The target is a DUF596 domain-containing protein from Rhizobium, and the sequence used may be a single domain of it.

Target sequence: MKKQWEEIVELSEFWAFNGLWMFIRDEYKNFSEARKVFLGIVEELLAHGRIKLSKRGALLESSVIEQISLLEQALPVDRREMVFGSAAASSSLPGQIEDFDQMAEDAKIAEESLWFFREECPAGVVWIRDDGSEEWT

Starting design, a 72-residue minibinder: MSEEEKEKERKEKKNPKIIPRYTSQLVSLINIFEETKSEGKLTKENAEVIKAGMKFAIKGLDKVFEEIEEEQ

Predicted starting complex, target first:
């Protein structure tokens, strides 16, 4: 795993997917790039047995490839699909420089991160410790 | 260096990023709730989602506070 990705994982370890998304967005301002990074990190964590995916209190039993495909199909391809619309309407103003305003940027990231609590999100994360014990988020 | 000292260094490296992320998330979610309500777009479903986001931000900060108490 890339060193930058390992640093993001360390900040996110033992916490829900919304935290992972927010720390990725702190480092990757382009939405499409952040989406690819999220899927890449999750794929590596699954492949190395560091996480499992869950739904409604049960671990998913499908293969790593199938679980990543499930996430990729569900994860919004652009910000408009990820948010409620209020902040999206605000961020759609042409020529605005609010992208440099940290509070405005934090609000965008916070609203995006709520997607992981919506029914459209197909899975949550379970972290696997070195001794095999599980941290359910 | 002991395992205890290594753990303390990891927390000191991580907490300066974790604390402001989750405190900023709480402020942002309060503002998102108020804006959504004022625009007449608040529903039961999106209110519960915003509440879940706030709950998880609080839990994130609680983990940091627990770690501080253990070091005393």

The site is mostly helical. The target presents nonpolar surface at Leu11, Trp15, Met22, Phe23, Ala110, Leu114 and Phe117, alongside polar Asn18 and acidic Asp26, Asp106, Glu111 and Glu135. The binder meets it with two helices. All structures, and every gain, loss or tie described here, are estimated by computation rather than measured. Each round alters the baseline, meaning the best design so far, and is compared with it.

Round 1 makes Phe56Asp in the second helix, and the design is predicted to bind more tightly. The phenylalanine lay against target Ala16, Phe117 and Thr137. Aspartate keeps the Phe117 contact and adds a hydrogen bond to target Asn18, which may repay the lost nonpolar surface. The change enters the baseline.

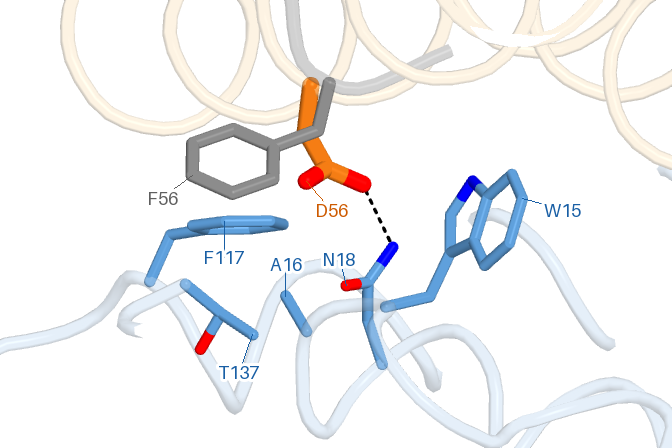
Phe56Asp, with the old side chain in gray, the new one in orange, and target residues including Asn18 and Phe117 in blue. The close-ups each come from a single predicted structure, whose polar contacts are dashed; the text counts only contacts that most of the models share.

Round 2 combines Ile18Arg, Tyr22Glu and Asp56Thr, and underperforms badly in silico. In the first helix, Arg18 only grazes target Trp15, where isoleucine packed, and Glu22 loses the tyrosine's contact with target Met22. Thr56 trades target Asn18 and Phe117 for Trp15. Placing two charges on a largely nonpolar patch probably contributes.

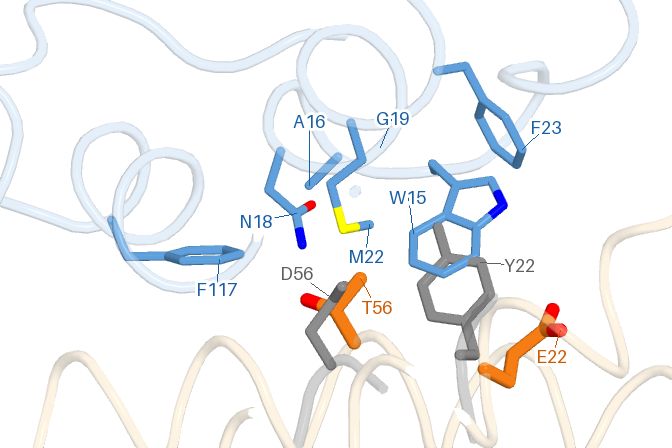
Asp56Thr and Tyr22Glu with target Trp15, Asn18, Met22 and Phe117.

In round 3, Ala57His makes the modelled interaction much weaker. This second-helix alanine had no steady partner, and histidine just brushes target Asn18, while binder Ile18 loses target Trp15. The ring may add bulk here without earning a bond.

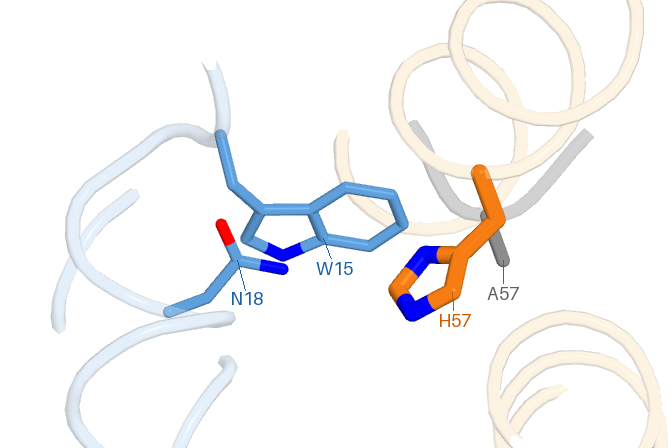
Ala57His with target Trp15 and Asn18.

Round 4 brings Glu39Val, Ile50Thr and Ala52Arg, together predicted to be deleterious. Binder position 39 stays off the interface, and position 50 still only skims target Leu114. Arg52 keeps target Phe117 and hydrogen-bonds to the backbone of target Thr137. However, binder Ile32 loses target Ala110 and binder Lys63 loses its salt bridge to target Glu135, which may outweigh the new bond.

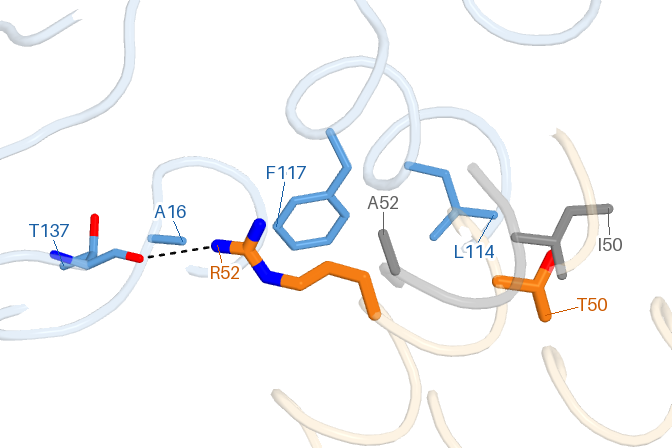
Ala52Arg and Ile50Thr with target Leu114, Phe117 and Thr137.

Round 5, with Tyr22Lys, Glu35Arg and Lys59Arg, is less likely to bind, by the model. Arg35 forms a salt bridge with target Glu111, and Arg59 rests on target Trp15. Lys22, though, holds neither of the tyrosine's partners, target Trp15 and Met22, and binder Gln25 loses target Ala110 and Ser113. The new contacts apparently do not cover these losses.

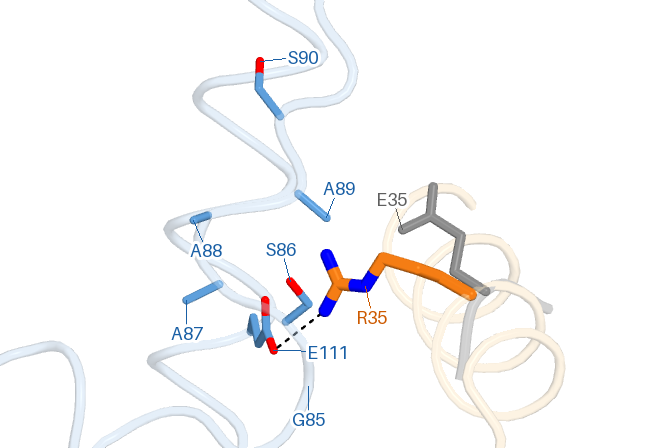
Glu35Arg with target Glu111 and the stretch from Gly85 to Ser90.

Round 6 tries Ser24Lys, Ile32His and Asp56Phe, and predicted binding is far weaker. The variant cannot be placed reliably, so its contacts are unknown. In the baseline, Ser24 and Asp56 hydrogen-bond to target Asp106 and Asn18 respectively, and Ile32 lies against target Ala110 and Glu111, so three contact points are disturbed at once.

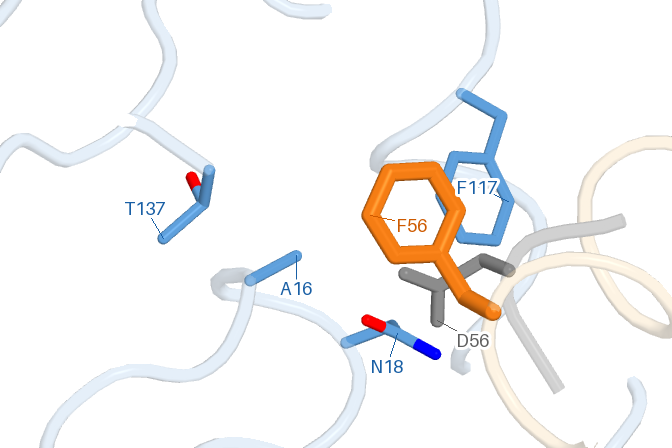
Asp56Phe with target Ala16, Asn18, Phe117 and Thr137.

In round 7, Arg21Asn, Thr36Glu and Gly60Asp are predicted to be strongly deleterious. No dependable complex emerges. Arg21 had stretched across target Met22 and Phe23 and paired with target Asp26 and Asp106, a double role that short, neutral asparagine is unlikely to fill. Asp60 would also put a charge near target Trp15, whereas Thr36 had no steady contact to lose.

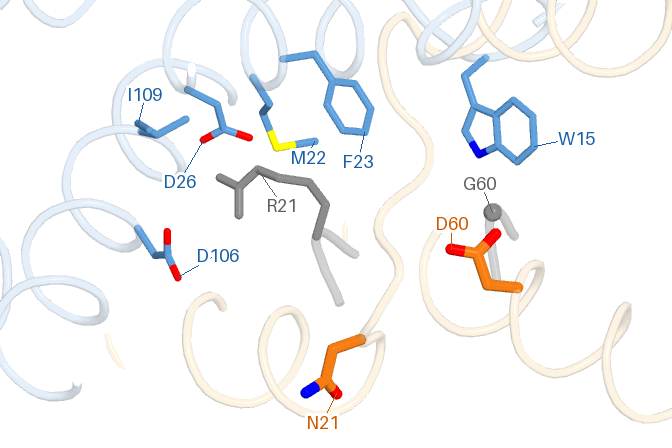
Arg21Asn and Gly60Asp, overlaid on the earlier design's pose, with target Trp15, Asp26 and Asp106.

Round 8 introduces Tyr22Met, Ile50Met and Gly53Trp, leaving the design much less likely to bind, by the model. Its position on the target is uncertain. Gly53 sat close to target Leu114 and Phe117, where tryptophan may not fit, although losing the binder's Tyr22 ring could matter too.

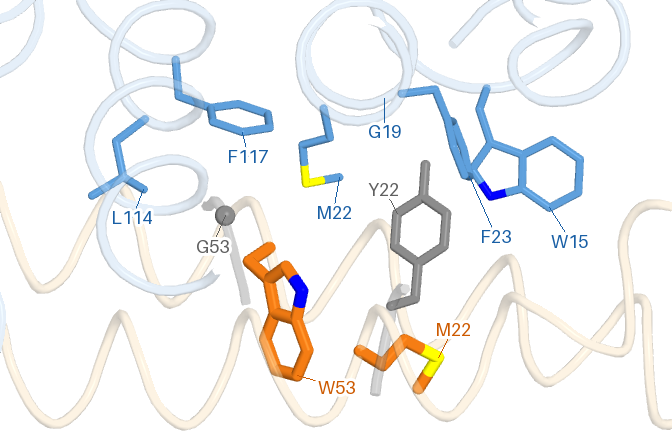
Tyr22Met and Gly53Trp, overlaid on the earlier design's pose, with target Trp15, Met22, Leu114 and Phe117.

With Thr36Lys, Val49Ile and Asp56Asn in round 9, the modelled interaction gets far weaker. Local contacts explain little: Ile49 retains target Leu114 and Arg118, Asn56 retains target Asn18 and Phe117, and Lys36 hardly reaches target Gln96. Elsewhere, binder Tyr22 loses target Trp15, binder Ile32 loses target Ala110, and binder Lys63 loses a hydrogen bond to the target backbone.

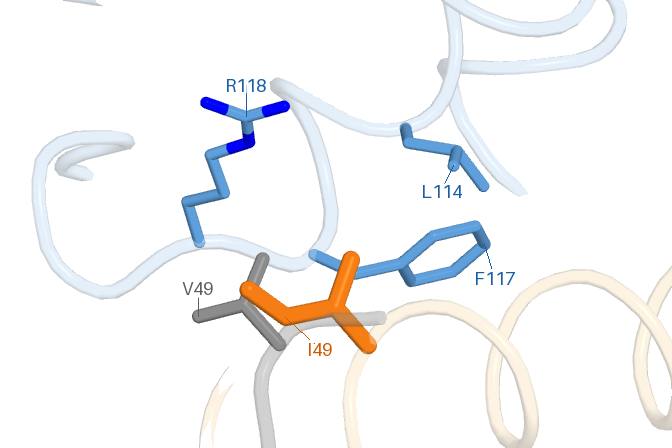
Val49Ile with target Leu114, Phe117 and Arg118.

Round 10 combines Lys44Glu, Gly53Ala and Ala57His in the second helix, and outperforms the baseline in silico. Ala53 sets a methyl group against target Phe117, which glycine scarcely reached, and alanine generally favors a helix. His57 hydrogen-bonds to target Asn18, while position 44 stays out of contact. Binder Ile18 moves from target Trp15 to Leu11 and Phe23. Since Ala57His alone did poorly, its effect seems to depend on the accompanying changes, plausibly nearby Ala53. All three are carried forward.

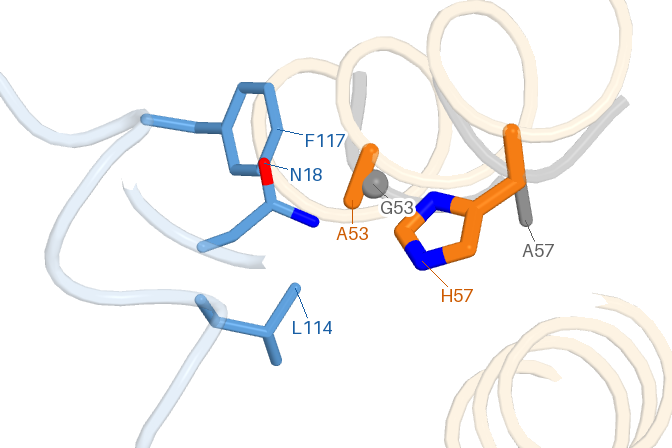
Gly53Ala and Ala57His with target Asn18, Leu114 and Phe117.

Round 11 makes Gln25Ser, Val49Ile and Gly60Val, and the design is predicted to bind much more weakly. The model finds no convincing arrangement. Serine may be too short to span target Met22 and Ala110 as Gln25 did, and Val60 may crowd target Trp15. Val49Ile also featured in round 9, but is not isolated in either.

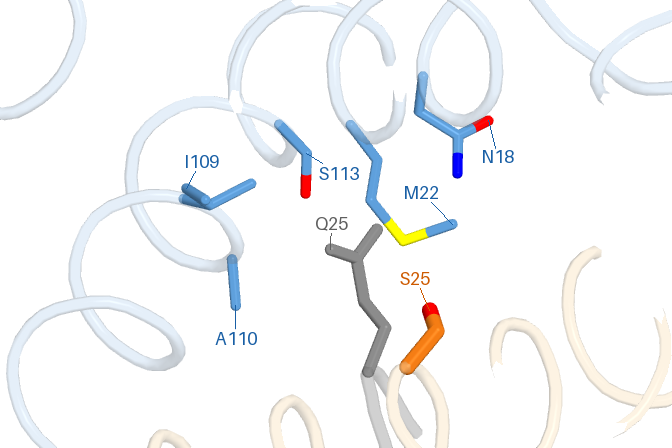
Gln25Ser, overlaid on the earlier design's pose, with target Met22, Ala110 and Ser113.

In round 12, Tyr22Leu, Leu29Tyr and Ile50Leu underperform by a wide margin in silico. Tyr29 adds hydrogen bonds to target Asn18 and Ser113, and Leu50 reaches target Phe84. Yet where Tyr22 covered target Trp15, Gly19, Met22 and Phe23, leucine keeps only Trp15. The broad ring may be worth more than the additions.

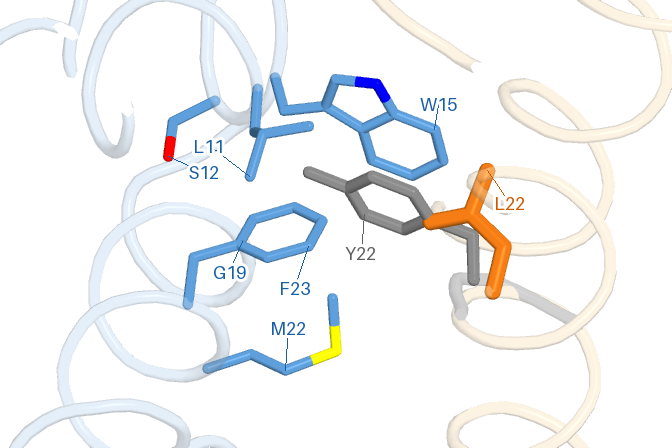
Tyr22Leu with target Trp15, Gly19, Met22 and Phe23.

Round 13 tests Gln25Tyr alone, which is predicted to be highly deleterious. The tyrosine keeps target Met22, exchanges target Ala110 for Asp106 and Ile109, and hydrogen-bonds to target Asp26. Meanwhile, binder Lys17, Ile18 and Arg21 lose their packing against target Leu11, Phe23 and Met22 respectively. The larger side chain seems to gain contacts at the expense of the rest of its helix.

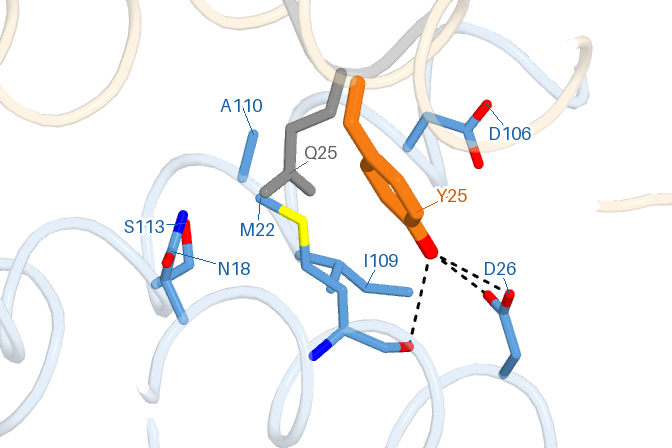
Gln25Tyr with target Met22, Asp26, Asp106 and Ile109.

Round 14 applies Ser28Asp, Ile32Leu and Val49Met, and the modelled interaction weakens. Leu32 adds target Met103 and Leu114, and Met49 keeps the valine's partners, but Asp28 sits beside the like charge of target Asp106. The binder shifts and loses the same first-helix packing as in round 13. Repulsion is a plausible contributor.

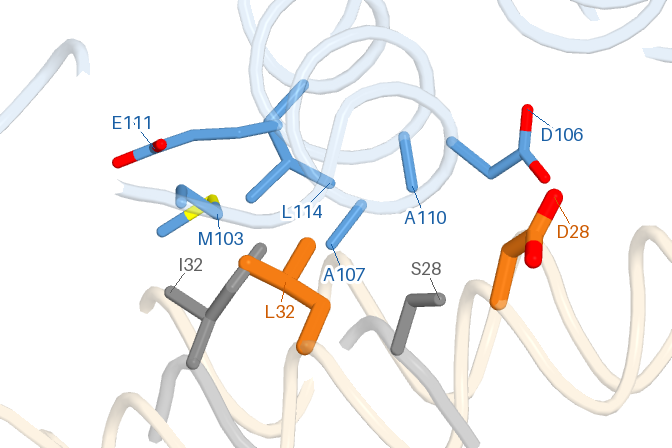
Ile32Leu and Ser28Asp with target Met103, Asp106, Ala110 and Leu114.

In round 15, Asp56Met, Leu61Gly and Val64Ser make binding far less likely, by the model. There is no trustworthy structure to inspect. Leu61 had leaned on target Trp15, with Val64 at its fringe, and Asp56 on target Phe117. Glycine at binder position 61 removes that side chain and may loosen the helix.

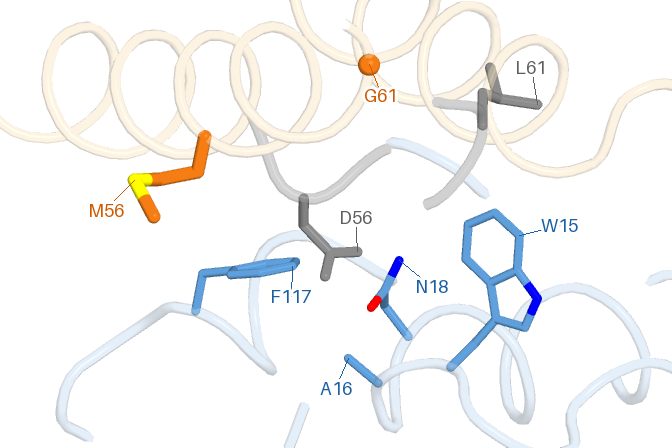
Asp56Met and Leu61Gly, overlaid on the earlier design's pose, with target Trp15, Asn18 and Phe117.

Round 16 makes Phe33Tyr, predicted to be neutral. Neither ring at this first-helix position has a steady target contact. Binder Ile18 regains target Trp15 while binder Ala52 loses target Phe117, and the baseline stays as it is.

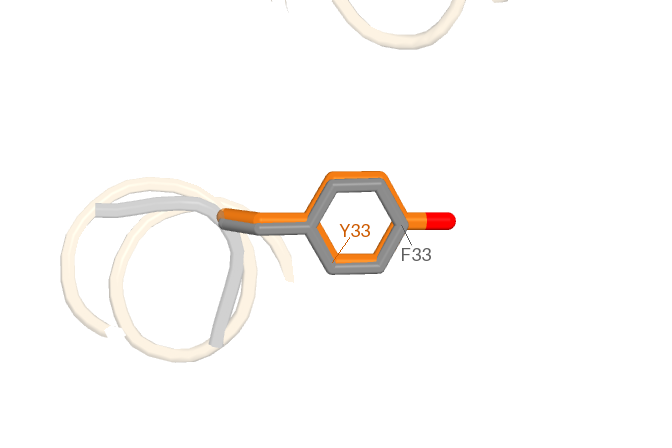
Phe33Tyr, with no target residue near enough to draw.

The best design is that of round 10, which carries Lys44Glu, Gly53Ala, Phe56Asp and Ala57His. It far outperforms the starting design in silico, and its interface is predicted with confidence.

Final sequence: MSEEEKEKERKEKKNPKIIPRYTSQLVSLINIFEETKSEGKLTEENAEVIKAAMKDHIKGLDKVFEEIEEEQ

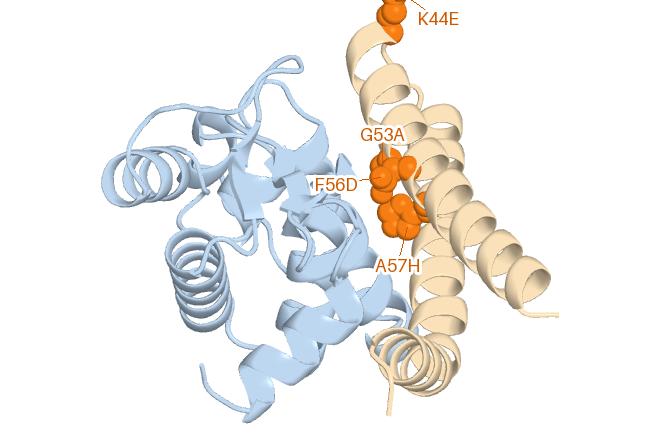
The final complex, with the target in pale blue, the binder in pale orange, and side chains that differ from the start as orange spheres.

On the binder's first helix, the predictions favor an aromatic Tyr22 over target Trp15, Gly19, Met22 and Phe23, a long, positive Arg21 paired with target Asp26, and a slender Gln25 between target Met22 and Ala110. Nonpolar Ile18 covers target Leu11 and Phe23, while binder Leu29 and Ile32 meet the surface around target Ala110. On the second helix, they favor compact nonpolar Val49, Ile50, Ala52 and Ala53 around target Leu114 and Phe117. Polar Asp56 and His57 suit the region near target Asn18, though the histidine is favored only in the company of Ala53 and Glu44. Binder Leu61 and Lys63 engage target Trp15 and Glu135 respectively.

The predictions argue against tyrosine at binder position 25. Less certainly, because these changes came in groups, they disfavor replacing binder Arg21, Tyr22 or Asp56, putting a large ring at 53, enlarging 60, stripping the side chain from 61, or placing an acid beside target Asp106. New contacts tend not to pay when the existing packing is lost in exchange.